The site on this NUMOD4 domain-containing protein from Mycobacterium posed a mixed chemical problem: nonpolar side chains lay among charged residues and exposed backbone, so a binder had to cover the former without stranding the latter. All structures and binding outcomes described here were predicted by computer, not measured.

Target: MAQAASSMTFLSMAADDTEVWLPVCGYESHYEISNLGRHRGLPRQVRACPNGVERTRIVPGGILVPMRRRESDRWRIKLYRSNTPQHFDLAAVVLATFRSPAPTPDHYAQHIDGNFDNCRLENLRWALRDAAEAAV

Starting binder: MEEKIKNLKNFLKIFAKEAPKENPEEVDKLADEAYKKLVSDPTEENGQKLFEIMMKYYGEGPGKENLKYLLKEIFK

Folding the sequences together gives this model.
Amino acid sequence: MAQAASSMTFLSMAADDTEVWLPVCGYESHYEISNLGRHRGLPRQVRACPNGVERTRIVPGGILVPMRRRESDRWRIKLYRSNTPQHFDLAAVVLATFRSPAPTPDHYAQHIDGNFDNCRLENLRWALRDAAEAAV
Amino acid sequence: MEEKIKNLKNFLKIFAKEAPKENPEEVDKLADEAYKKLVSDPTEENGQKLFEIMMKYYGEGPGKENLKYLLKEIFK
């Protein structure tokens, strides 16, 4: 009798509300990234040096907007640590956070459906640069 | 607490996306019972029980450290 498992267990529930937020490696307590390809800042008290003067302020957190230069480009995100920015490929951060770091430096985050706007975890995989170029 | 529990629940759905190979309904029931016990009685022991079920029946893949983090957030 397959009674309760289909209606009562969390594993059988609809997936339409399954967004998970996990800390970005190296940016714990500052930034999180989701399995849907969104990134956010966490609320925290930070020290900031606008105009070279240290002051304490509250960063409220919230959903952040990724960047790209051209419509055909991959999405990138800018994350700060100690007031120092660093840029990352959005898809690569999703994979590194939810799956594994790139297996080798020759791997890149490949969009399985070819659509750079779709950075959902299930649409991403680590792929070899040379093999992917030759196969296309 | 409620946000952290929801985050854990959603991660467990993703982590369990690969169905268990043996007795999937029974394993799903065990995981659900352990999850519900943790929610109703948030102790480290109950968190550990859920963790062991997920590692044993759904595999130890790359989600192991993420699950540890999510459970730790509940007890923080």

The starting binder, a 76-residue helical miniprotein, served as the first template, the best design so far, on which each variant was built.

## F11W/L12E/K13D

Binder Phe11 lay against target Val20 and Leu22, Leu12 against target Phe10, and Lys13 against target Phe10 and Met13. The variant was predicted to bind far less strongly than the template. No reliable complex emerged; the bulkier ring or the carboxylates facing nonpolar groups may have been responsible.

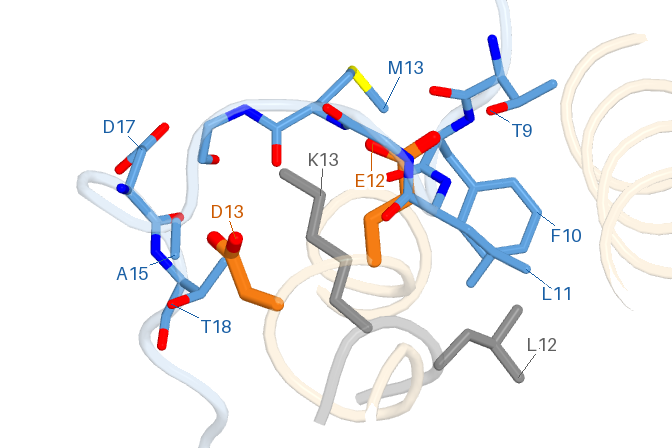
K13D and L12E on the template's pose near target Phe10 and Met13, with old side chains gray, new ones orange and target residues blue. Here and below, any dashes link polar atoms that lie close in one sampled model; the text goes by what most predictions agree on, which may be fewer bonds.

## D28G/Y35R/Y58A

Binder Asp28 hydrogen-bonded to target Thr9 and touched Leu11; the tyrosines met target Phe10 and, marginally, Leu11, respectively. The changes seemed to hurt predicted binding. No replacement kept a steady contact, and the binder shifted, parting its Phe11 from target Val20.

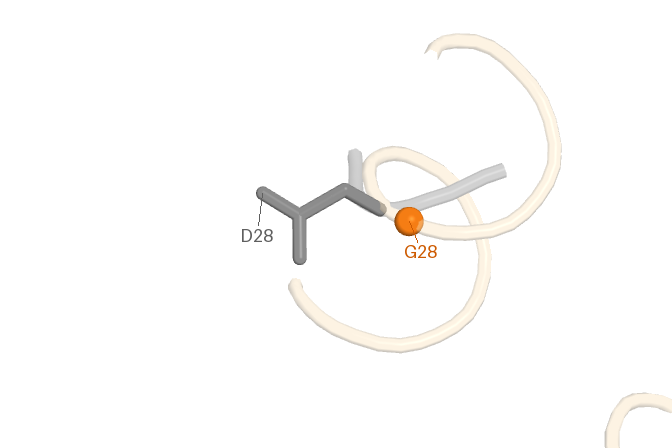
D28G, with the old binder laid onto the new pose and no target residue close enough to draw.

## L12M/K13L/L70G

Binder Leu12 and Lys13 touched target Phe10, and Leu70 rested on target Leu22. Computed binding came out much weaker than for the template. The pose was uncertain; glycine probably uncovered target Leu22 and loosened helix 4.

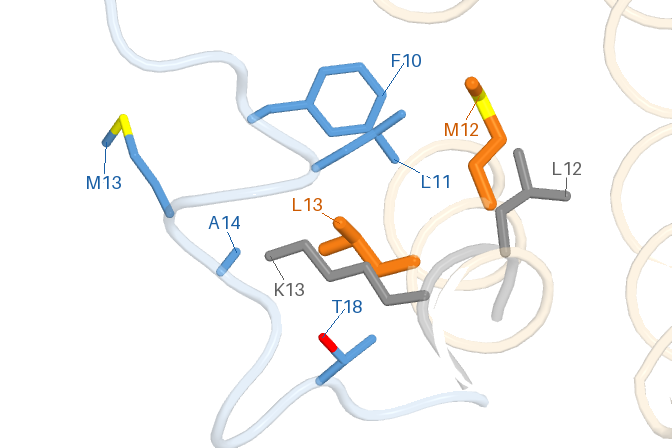
K13L and L12M near target Phe10 and Met13.

## K9R/K17I/L70M

Binder Lys9 touched target Phe10, Leu70 met target Leu22, and Lys17 had no steady partner. The variant was expected to bind far less strongly. No dependable pose was found, and the original contacts did not explain so large a loss.

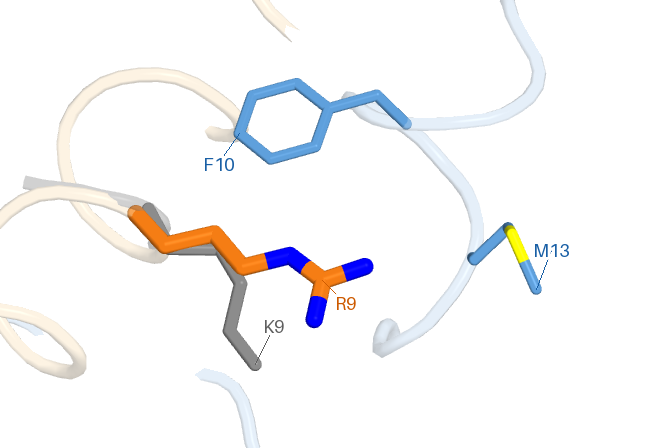
K9R near target Phe10 and Met13.

## E18L/D32E/P62Q

Binder Glu18 lacked a steady contact, Asp32 touched target Thr9 and Phe10, and Pro62 lay on target Arg99. The changes appeared to help predicted binding, and the variant became the template. In a shifted pose, Leu18 reached target Arg99 and Leu121, Gln62 met target Thr97, and Glu32 retained target Phe10. Added nonpolar burial plausibly contributed.

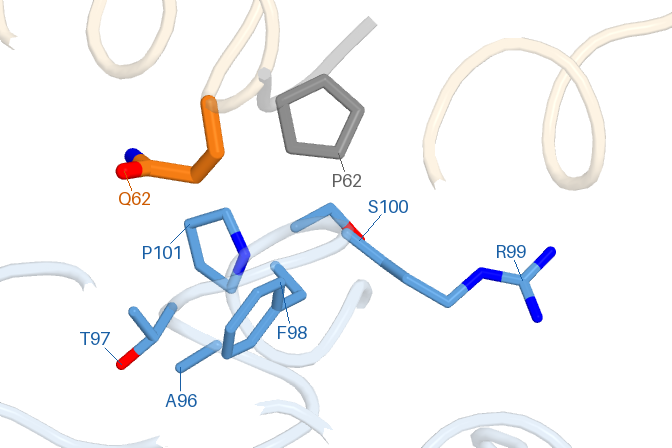
P62Q near target Thr97 and Arg99, with the old binder laid onto the new pose.

## N10L/K17R/E32A

Binder Asn10 touched target Thr18 and hydrogen-bonded to the Glu19 backbone; Lys17 grazed target Met13, and Glu32 met target Phe10. Modelled binding came out weaker. Leu10 now touched target Asp17, Ala32 kept its partner, and Arg17 formed a salt bridge with target Glu122. Losing the backbone hydrogen bond may have outweighed that bridge.

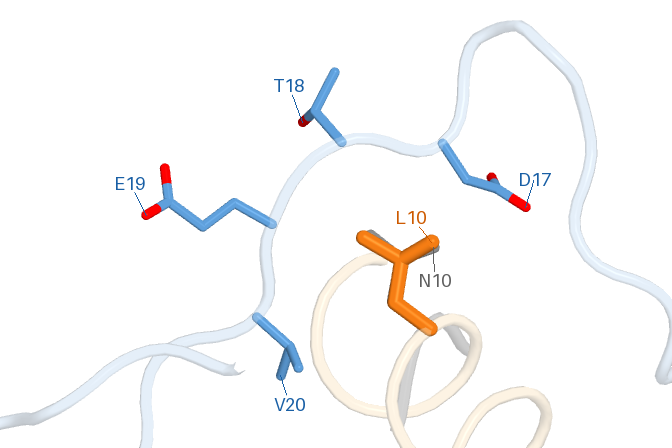
N10L beside target Asp17, Thr18 and Glu19.

## A16G/L18F/L70M

Binder Ala16 contacted target Leu11, Leu18 target Arg99 and Leu121, and Leu70 target Leu22. The variant was predicted to bind less strongly. Phe18 additionally reached target Glu122 and Met70 kept target Leu22, but Gly16 only brushed its partner. Glycine may also have destabilized helix 1.

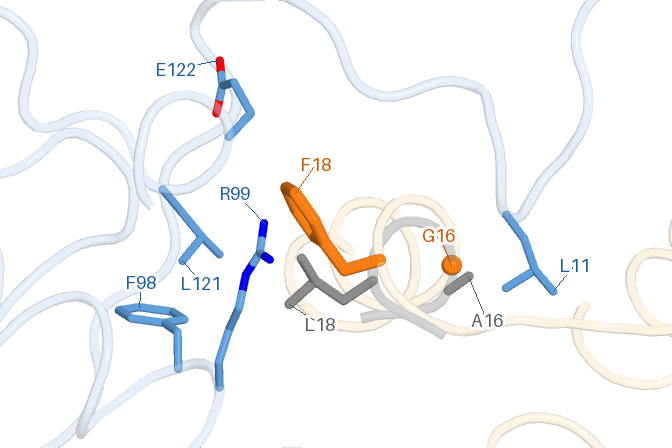
L18F and A16G near target Leu11, Arg99, Leu121 and Glu122.

## F11N/I14L/L18E

Binder Phe11 covered target Val20 and Leu22, Ile14 target Val20 and Asn35, and Leu18 target Arg99 and Leu121. The changes seemed to hurt predicted binding severely. Leu14 extended to target Met13, Phe98 and Leu121, and Glu18 formed a salt bridge with target Arg99, but Asn11 lost target Leu22. Replacing the aromatic ring with a small amide was a likely cost.

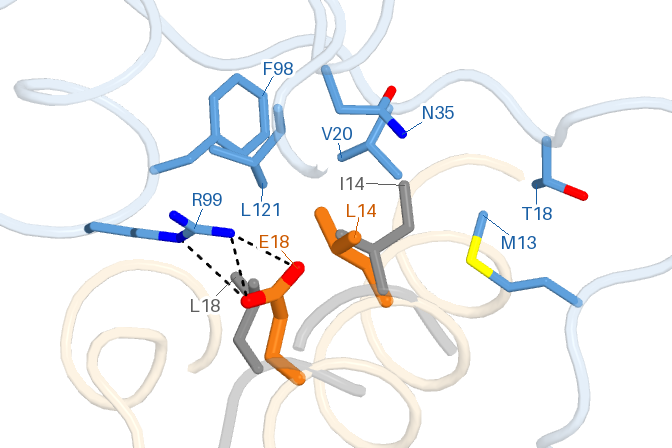
I14L and L18E near target Val20, Phe98, Arg99 and Leu121.

## I14W/D28Q/A31V

Binder Ile14 touched target Val20 and Asn35, while Asp28 and Ala31 engaged the target's Thr9–Leu11 stretch. Computed binding came out stronger, and this variant became the template. Trp14 spanned target Val20, Phe98 and Leu121, although binder Leu18 lost its contacts. Gln28 hydrogen-bonded to target Thr9 and the Ser12 backbone, and Val31 touched target Leu11. Wider hydrophobic coverage possibly helped.

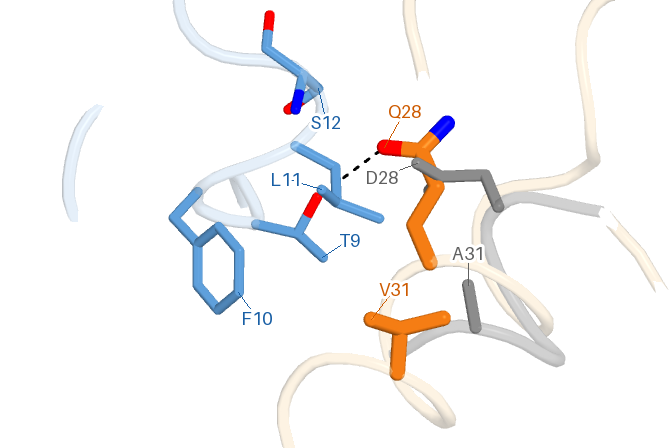
D28Q and A31V beside target Thr9 through Ser12.

## W14L/N66A/I74V

Binder Trp14 covered target Val20, Phe98 and Leu121, Asn66 touched target Leu22, and Ile74 had no steady partner. The variant was expected to bind much less strongly. It could not be placed reliably. Every side chain had shrunk, perhaps weakening the interface or the binder's own packing.

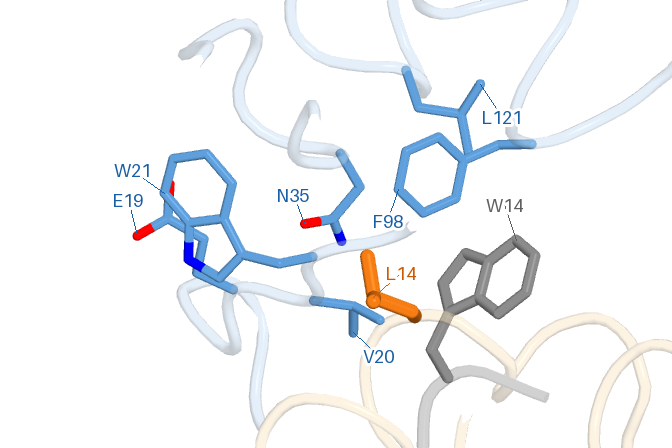
W14L on the template's pose near target Val20, Phe98 and Leu121.

## F11V/K17H/Q28M

Binder Phe11 rested on target Val20 and Leu22, Lys17 skimmed target Met13 and Ala15, and Gln28 hydrogen-bonded to target Thr9 and Ser12. The changes appeared very damaging to predicted binding. No convincing complex formed; valine probably lacked the ring's reach, and methionine could not reproduce the amide's bonds.

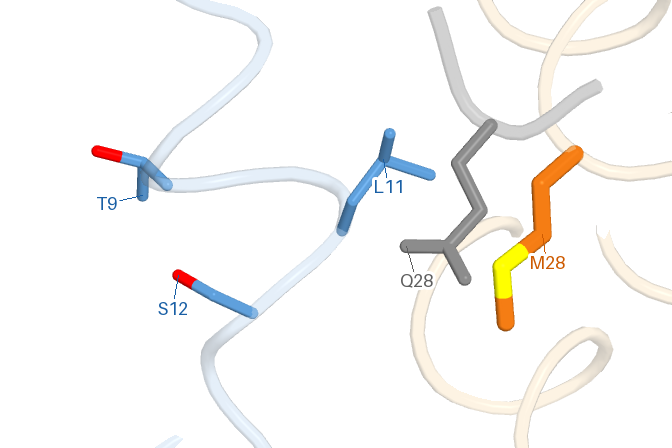
Q28M near target Thr9, Leu11 and Ser12.

## E3D/N10D/Y58F

Binder Glu3 formed a salt bridge with target Arg40, Asn10 bonded to the target's Glu19 backbone, and Tyr58 touched target Leu11. Modelled binding came out far weaker. The pose was unresolved. Asp3 may have been too short, while Asp10 lacked a side-chain hydrogen-bond donor and brought negative charge to an acidic loop.

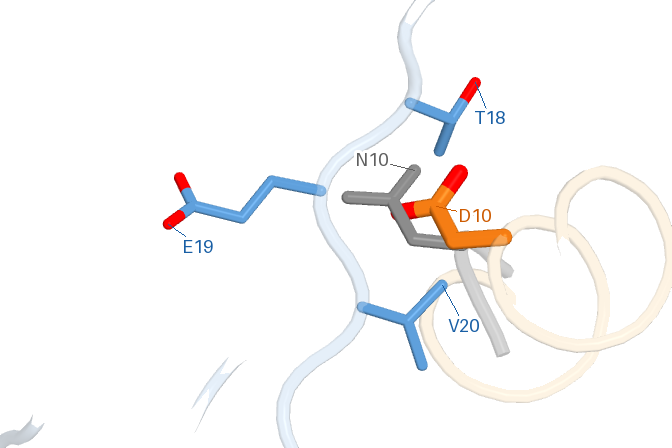
N10D beside target Thr18, Glu19 and Val20.

## F11Y/W14L/F15M

Binder Phe11 met target Val20 and Leu22, Trp14 met target Val20, Phe98 and Leu121, and Phe15 had no steady contact. The variant was predicted to bind more strongly and became the template. Tyr11 kept the ring's partners, Leu14 touched target Val20, Asn35 and Phe98, and Met15 stayed off the interface. Binder Leu18 regained target Leu121, and Gln62 formed a backbone-to-backbone hydrogen bond with target Arg99, suggesting better seating. Leucine at binder position 14 had accompanied losses earlier, so its value apparently depended on the other changes.

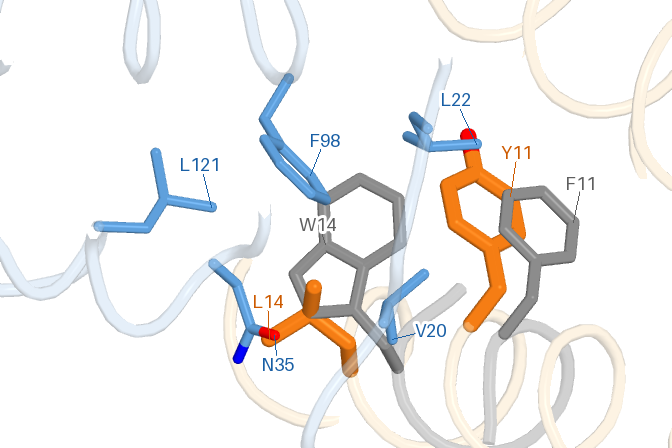
W14L and F11Y near target Val20, Leu22, Asn35 and Phe98.

## N7Q/N10S/L70P

Binder Asn7 and Asn10 hydrogen-bonded to the target backbone at Trp21 and Glu19, and Leu70 contacted target Leu22. The changes seemed to harm predicted binding greatly. No credible pose remained; altered side-chain lengths could have broken those bonds, and proline probably disrupted helix 4.

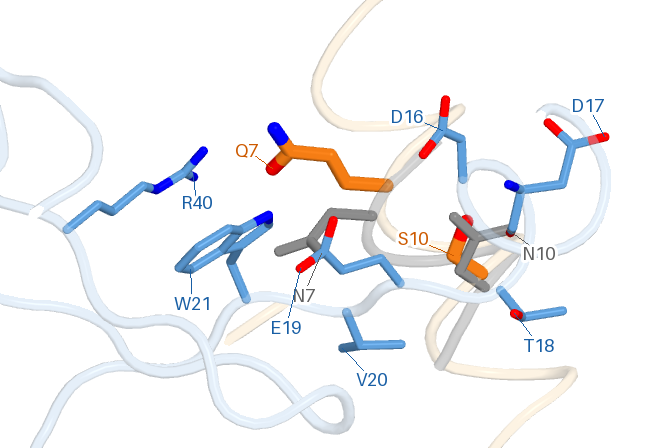
N10S and N7Q on the template's pose near target Glu19 and Trp21.

## Y35F/N66A/I74V

Binder Asn66 touched target Leu22 and hydrogen-bonded to the Thr97 backbone; Tyr35 and Ile74 had no steady partners. Computed binding came out much weaker. Placement was unreliable. Losing the amide was the simplest explanation, although N66A was never tested without I74V.

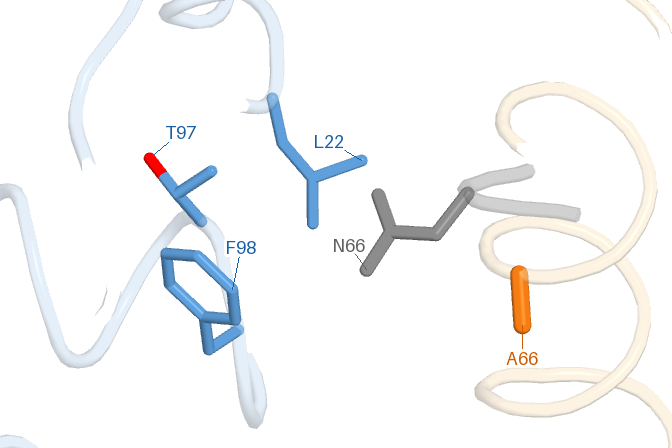
N66A on the template's pose near target Leu22, Thr97 and Phe98.

## Y11H/L14I/L70A

Binder Tyr11 covered target Val20 and Leu22, Leu14 target Val20, Asn35 and Phe98, and Leu70 target Leu22. The variant was expected to bind far less strongly. The complex was poorly defined, plausibly because histidine and alanine left the nonpolar patch underfilled.

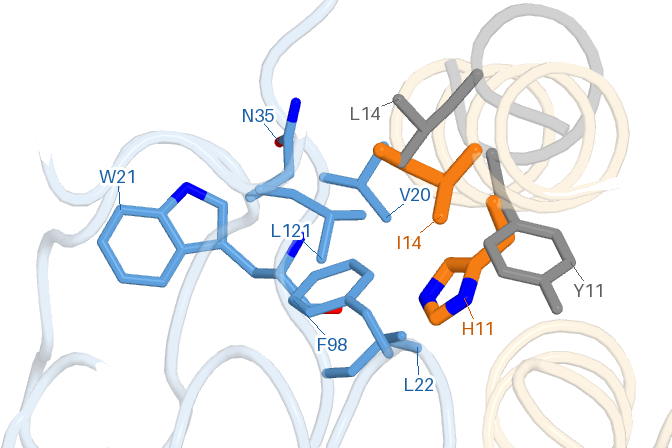
L14I and Y11H on the template's pose near target Val20, Leu22 and Phe98.

## E3I/Y69F/L70T

Binder Glu3 paired with target Arg40, Leu70 met target Leu22, and Tyr69 lay on target Leu22 and Pro23 while hydrogen-bonding to target Glu32. The changes appeared to hurt predicted binding badly. No trustworthy pose resulted; removing the charge, the hydroxyl or the leucine's bulk could each have contributed.

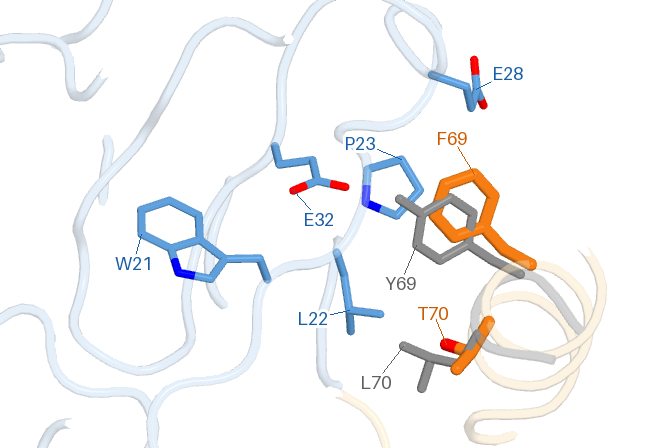
Y69F and L70T on the template's pose near target Leu22, Pro23 and Glu32.

## What the predictions favored

The best design was the F11Y/W14L/F15M variant, which also retained E18L/D32E/P62Q and D28Q/A31V. It was predicted to bind far more strongly than the starting binder, with a well-defined interface.

Final binder: MEEKIKNLKNYLKLMAKLAPKENPEEVQKLVEEAYKKLVSDPTEENGQKLFEIMMKYYGEGQGKENLKYLLKEIFK

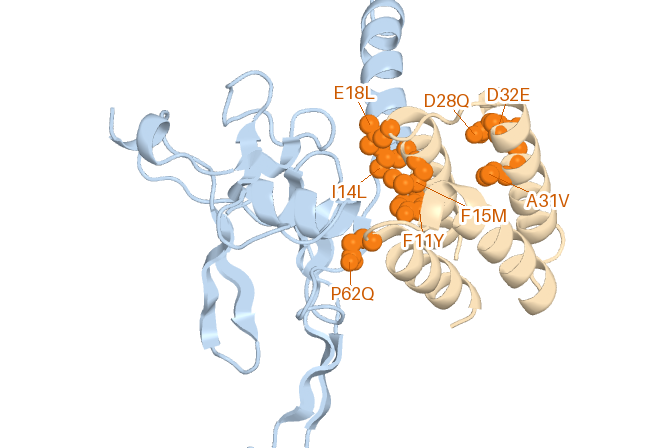
The final complex, with the target pale blue, the binder pale orange and side chains differing from the start as orange spheres.

Because changes always came in groups, individual preferences remained inferences. The predictions favored hydrophobic cover from binder helices 1 and 4: tyrosine or phenylalanine at position 11 over target Val20 and Leu22, leucine or tryptophan at 14 toward target Phe98, leucine at 18 near target Leu121, and leucine at 70 on target Leu22.

Around this patch, they favored binder asparagines at 7, 10 and 66, bonding to the target backbone at Trp21, Glu19 and Thr97. Binder Glu3 paired with target Arg40, Tyr69 bonded to target Glu32, and Gln62 lay along target Thr97 and Arg99. Helix 2 made no steady contact in the final complex.

The predictions argued against replacing those asparagines or Leu70, placing small, polar or oversized residues at binder position 11, putting glycine or proline into the contacting helices, and trading hydrophobic cover or backbone hydrogen bonds for new salt bridges.